Designing a small binder for a Chloroflexota Hpt domain

The target is an Hpt domain-containing protein from a Chloroflexota bacterium.

Target sequence: MTDPIDAAVFAALVEMTGGEIDFVDELVDTYLEDGRNQLDAMRAAVAAEDDRSLGRAAHSLKSGSLNVGAMGLGELCRALEEAARSGSVPDASERVAAIDAGFDGARRELLAEREHRAPR

Starting binder, the first template: RRYSRELYEKFAEITEKIAKEYGLEGTPKEWLEKLEERDSDDPEADFFYFLLKAFLRVKDALEELEQ

Predicted complex (target, then binder):
């Protein structure tokens, strides 16, 4: 099973915050909200056959994913962005579905890490 | 979630430092708007944008509590 979140990348994010867990939690929440919005934009762009909008949404989710360590998801987004830029996106709906599944996996791991640390 | 002045100040310190490195003046909201206009593949700018979005969420929440 591929690890949805690269531990070294996520640790670097935590270190940048000075180990401030509330800071990390806010960054994660911001990523998850933005990512959900980008997935909605991807679905709308596929339905509209709008490659430009599709590429912009893929770029945005790629960037956010790399920030939190979702490197596999980031690669899926990069490939979609490249296809959209080229003007030919074969299997667009299937690609977005794979990205959706990858985002859900990243979300679950990020939230599970938070839940593991939460006070009772 | 509870927000604190310490969290706000940490965000403010980091974002101000990065904005200075980018030569940006004005407010965090103005910095965010300028970064939204960028169409570049620059990881540092992408991270700063991400940071600013989070900072503004914290800032808005804290100001609401202090009213």

Every structure and outcome here is a computer prediction, and none has been measured.

Problem. In the binder, R1 and Y3 bond to target E26, K10 rests on target F23, and F47 touches target L13, M16 and N67. What does R1W+Y3Q+K10R+F47Q do?

Solution. Predicted affinity falls. The mutant has no reliable placement on the target, so its contacts cannot be read and no single substitution can be blamed.

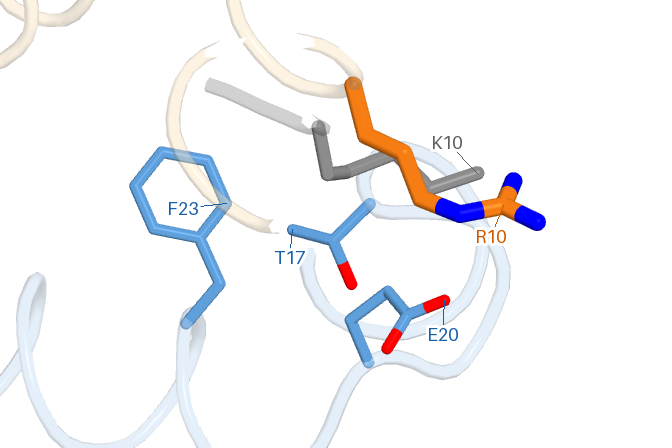
K10R near target T17, E20 and F23, with the old side chain gray, the new one orange and the target's residues blue. Throughout, dashed lines are the polar contacts of just the one model drawn; the text counts only contacts that most of the models share.

Problem. R57, in the binder's third helix, forms salt bridges with target E26 and E33 and a hydrogen bond with T30. How does R57A fare?

Solution. It is expected to be a weaker binder. Alanine only grazes T30, and the binder's first helix loses contacts with target D22 and F23. A long, positive side chain probably matters on this acidic surface.

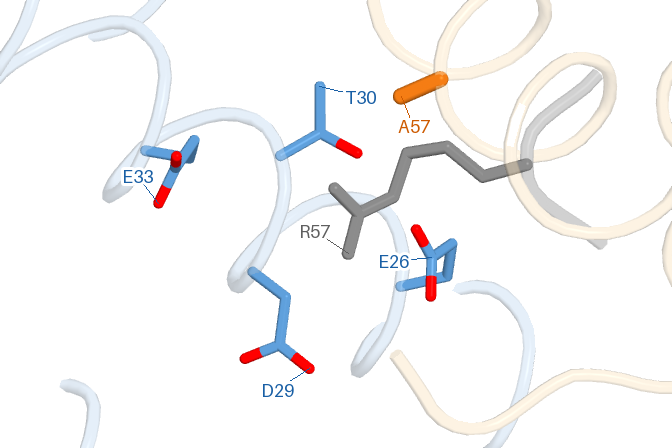
R57A with target E26, D29, T30 and E33.

Problem. Binder K10 and I14 touch target F23, F47 lies against target L13, M16 and N67, and K53 pairs with target D34. What follows from K10M+I14L+F47Y+K53F?

Solution. Predicted affinity falls sharply, and the binding position becomes uncertain. Removing the charge opposite D34 could contribute, but the substitutions cannot be separated.

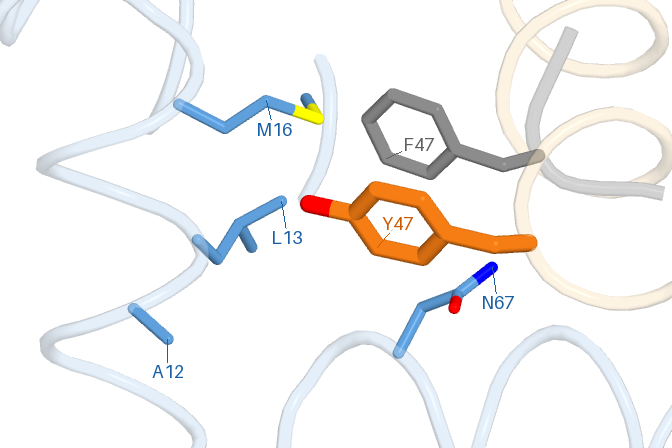
F47Y with target A12, L13, M16 and N67.

Problem. D46, in the binder's third helix, hydrogen-bonds to target S63. What happens with D46L?

Solution. Predicted affinity hardly moves, and the template stays. Leucine still touches S63 and makes backbone hydrogen bonds with S63 and N67, while binder D39 and Y49 find new contacts nearby. The acidic group appears dispensable.

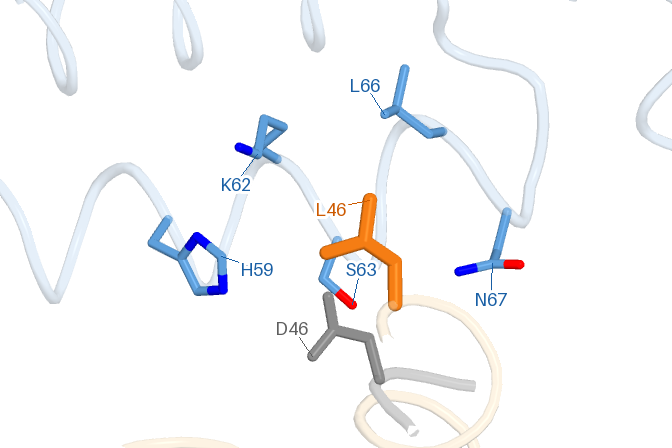
D46L with target H59, K62, S63, L66 and N67.

Problem. E6, in the binder's first helix, has no lasting contact with the target. Does E6D matter?

Solution. It is expected to make little difference and is not kept. Aspartate retains the charge and likewise finds no partner.

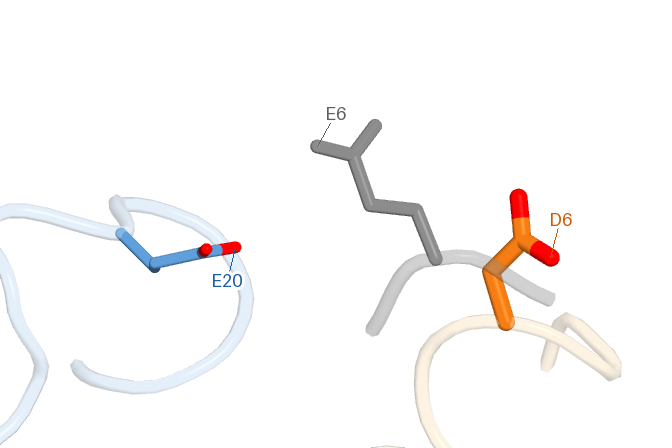
E6D near target E20.

Problem. Binder I14 touches target F23 and A54 touches target T30, while L35 and R38 make no regular contact. What about I14M+L35Y+R38D+A54V?

Solution. The combination is expected to hurt. No trustworthy complex emerges, which leaves the cause open.

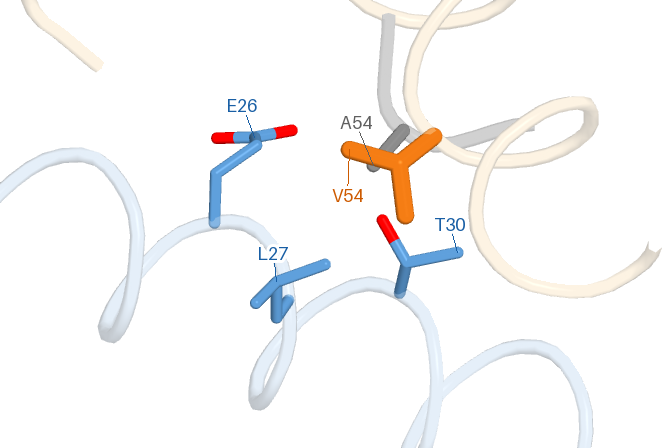
A54V with target E26, L27 and T30.

Problem. F50, in the binder's third helix, sits among target L27, T30, Y31 and N67. What does F50W do?

Solution. Predicted affinity rises, and this mutant becomes the template. Tryptophan keeps those neighbors, reaches target L13 and V68, and hydrogen-bonds to the backbone of L27. Binder L51 now touches L27 too. The larger ring probably fills this mostly hydrophobic pocket better, and its NH offers a bond that phenylalanine cannot make.

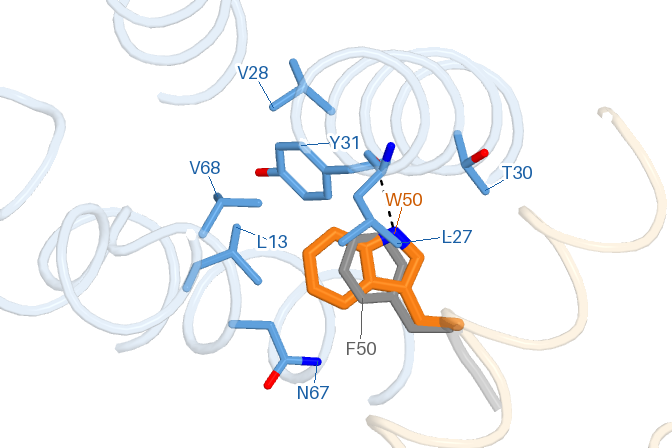
F50W with target L13, L27, V28, T30, Y31, N67 and V68.

Problem. K10, in the binder's first helix, leans on target F23. How does K10Q compare?

Solution. Predicted binding is about level, so lysine stays. Glutamine keeps the F23 contact and hydrogen-bonds to target E20, a reminder that an added bond need not bring a gain.

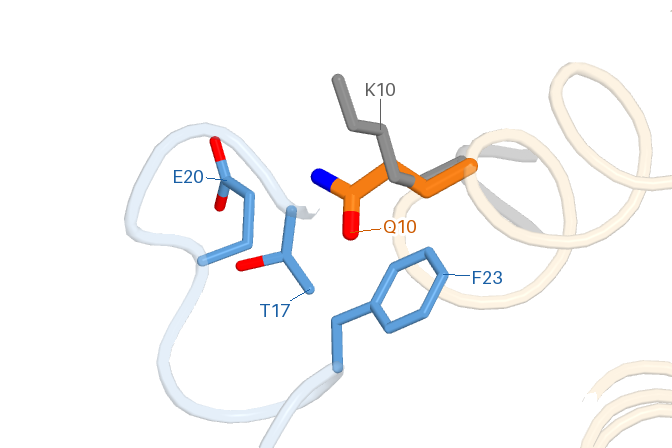
K10Q with target T17, E20 and F23.

Problem. Binder F11 covers target F23, E26 and L27, W50 occupies its pocket, A54 touches target T30 and V58 touches target E26. What comes of F11Y+W50S+A54V+V58H?

Solution. This is expected to be a weaker binder. It shifts on the target, and S50 holds only a hydrogen bond to N67. Y11 loses L27, although V54 reaches it and H58 bonds to E26. Emptying the tryptophan pocket is a plausible cause, but it is not tested alone.

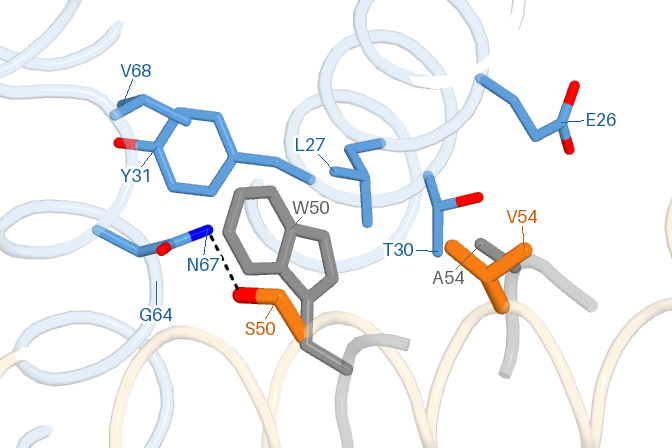
W50S and A54V with target E26, L27, T30, Y31, G64, N67 and V68.

Problem. L7, in the binder's first helix, fits against target D22 and F23. What is the effect of L7F?

Solution. It is expected to hurt. Phenylalanine touches the same residues, but binder F11 loses target E26 and L27, and K10 trades F23 for a salt bridge with target E20. The bulkier ring may be nudging its neighbors out of place.

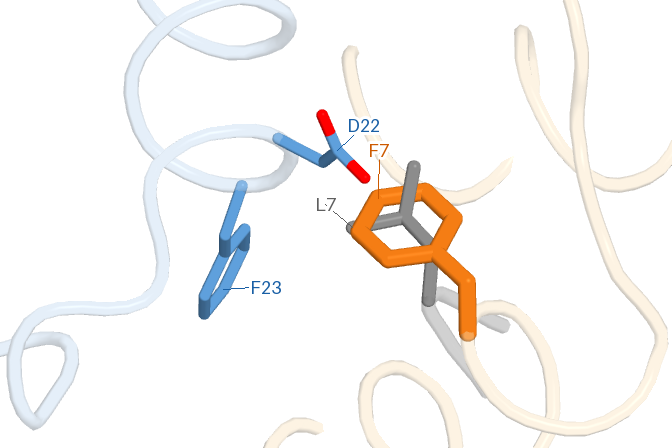
L7F with target D22 and F23.

Problem. R1, at the binder's N-terminus, now forms salt bridges with target E26 and D29. What does R1K change?

Solution. Predicted affinity is essentially unchanged, and the template stands. Lysine makes the same bridges, so the two positive side chains seem interchangeable here.

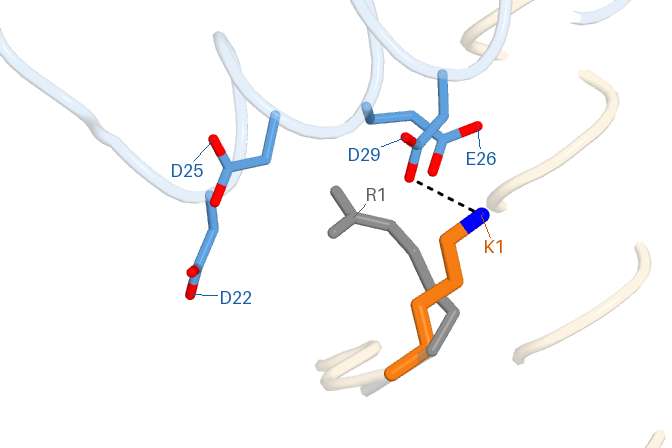
R1K with target D22, D25, E26 and D29.

Problem. F11, in the binder's first helix, spans target F23, E26 and L27. How does F11H do?

Solution. Predicted affinity falls. Of those partners histidine keeps only F23, probably because its smaller, more polar ring covers the hydrophobic patch less well.

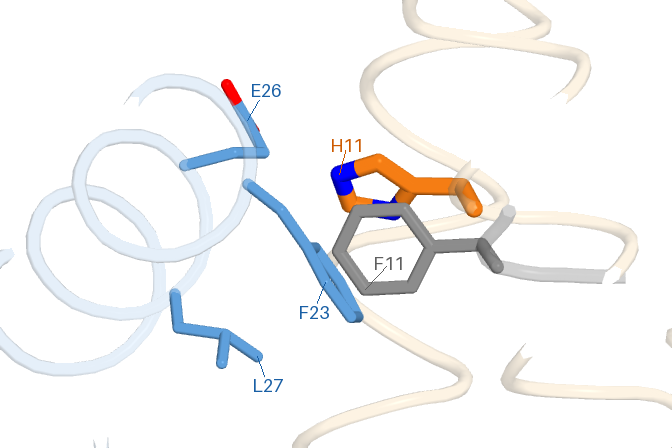
F11H with target F23, E26 and L27.

Problem. Binder R1 pairs with target E26 and D29, Y3 bonds to E26, D46 bonds to target S63, and L51 touches target F23 and L27. What results from R1Q+Y3L+D46P+L51M?

Solution. A much weaker binder is expected, with no dependable binding position. The mutant removes polar groups facing E26 and puts proline in a helix. Either could be costly, though neither is isolated.

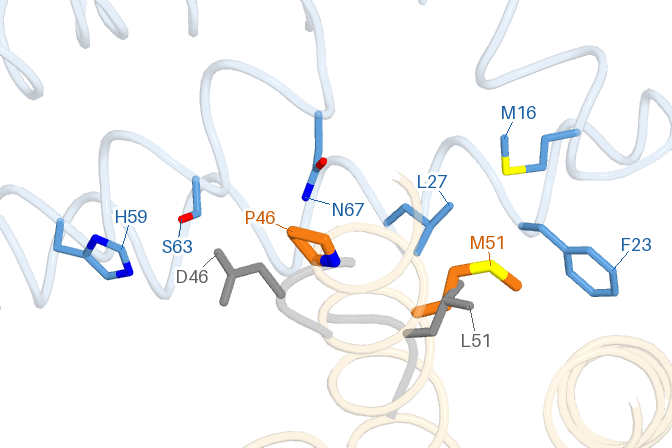
L51M and D46P with target M16, F23, L27, H59, S63 and N67.

Problem. Return to binder F11 and its contacts with target F23, E26 and L27. What does F11Q do?

Solution. The substitution is expected to hurt. Glutamine, like histidine, retains only F23, and new contacts from binder I14 and A54 do not compensate. Both results suggest that this position needs a large nonpolar side chain.

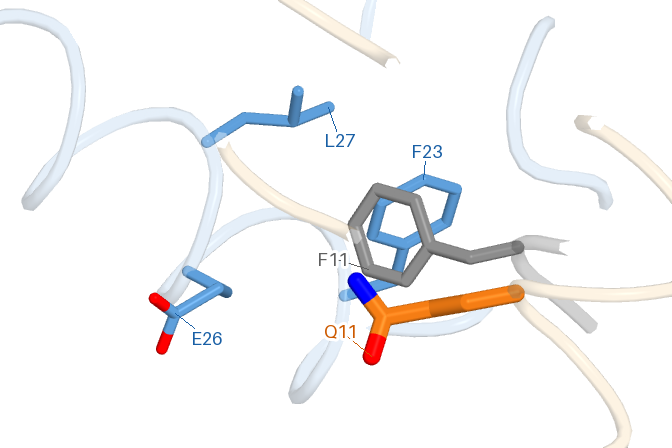
F11Q with target F23, E26 and L27.

Problem. Binder K10 still lies against target F23. What happens with K10M alone?

Solution. It is expected to help, and it enters the template. Methionine touches both F23 and target E20. Glutamine reached both without a gain, so the benefit probably comes from setting a nonpolar chain against the F23 ring. K10M was also part of an earlier mutant with far lower predicted affinity, which shows how a group can hide a useful substitution.

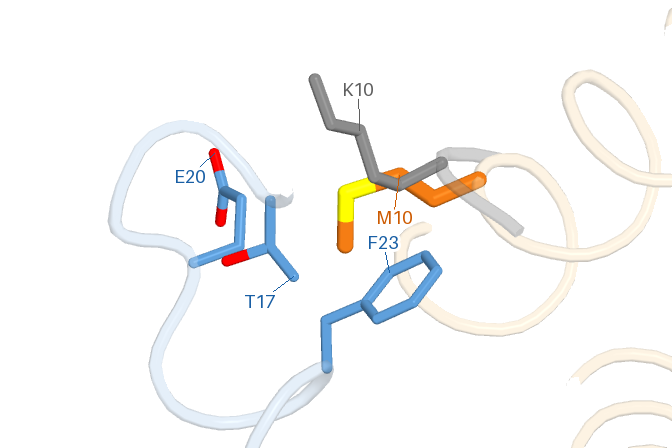
K10M with target T17, E20 and F23.

Problem. Binder E6 in the first helix and Y49, E64 and L65 in the third all lack steady target contacts. What does E6K+Y49I+E64A+L65M do?

Solution. Predicted affinity rises, and all four substitutions are carried forward. K6 forms a salt bridge with target E20, while the other three still make no steady contact. Reversing a charge near an acidic residue is an appealing explanation, but the credit belongs to the set.

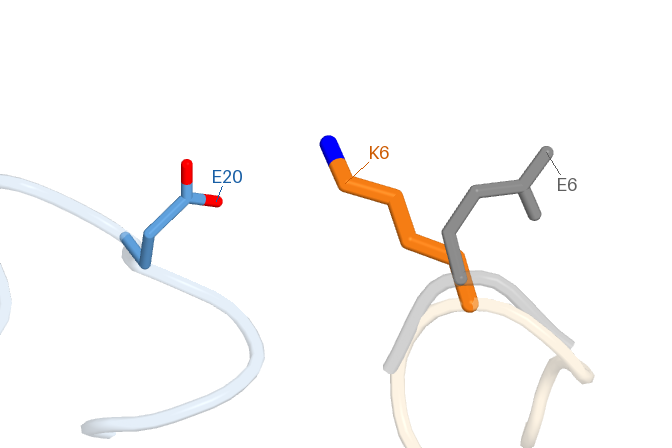
E6K near target E20.

Problem. In the current template, binder R1 no longer has a stable partner on the target. How does R1S fare?

Solution. This mutant is expected to be a stronger binder and becomes the template. Serine makes no steady contact either, but neighboring R2 now lies against target E26. A small first residue may let R2 settle there, although the contacts explain this gain only in part.

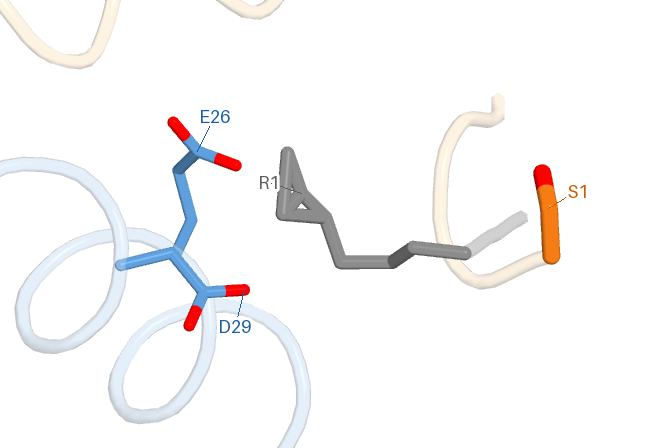
R1S near target E26 and D29.

The best design overall carries R1S+E6K+K10M+Y49I+F50W+E64A+L65M. It is predicted to bind far more strongly than the starting design, and its interface is modelled with confidence.

Final sequence: SRYSRKLYEMFAEITEKIAKEYGLEGTPKEWLEKLEERDSDDPEADFFIWLLKAFLRVKDALEAMEQ

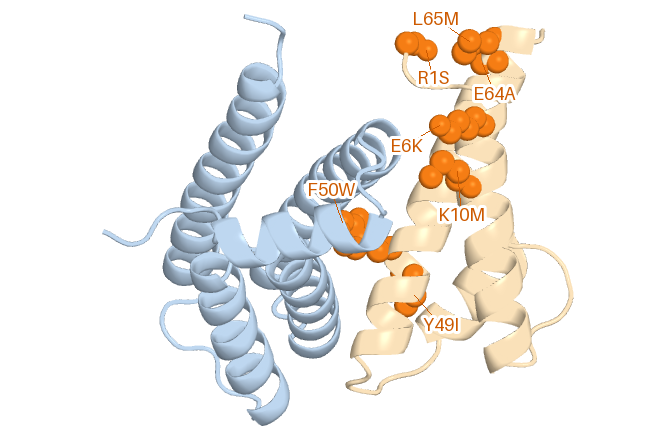
The final complex, with the target pale blue, the binder pale orange and the side chains that differ from the start as orange spheres.

So what does this target want? The predictions favor hydrophobic cover for its nonpolar patches. Tryptophan at binder position 50 suits the pocket formed by target L13, L27, T30, Y31, N67 and V68. Around target F23, they favor leucine at binder position 7, methionine at 10 and phenylalanine at 11, with L51 alongside.

On the target's acidic surface, the predictions favor positive side chains. Binder R57, facing target E26 and E33, has the clearest support. The final model also pairs binder K53 with target D34, K6 with E20, and R2 with E26 and D29, while Y3 hydrogen-bonds to E26, though none of these is tested alone. Binder position 46 tolerates aspartate or leucine, and in the final setting position 1 does better with serine than arginine.

The predictions argue against cutting R57 back to alanine, putting histidine or glutamine at binder position 11, and enlarging L7 to phenylalanine. Serine at 50, proline at 46 and replacements of F47 call for caution, but they appear only in combinations, so their individual costs are unknown.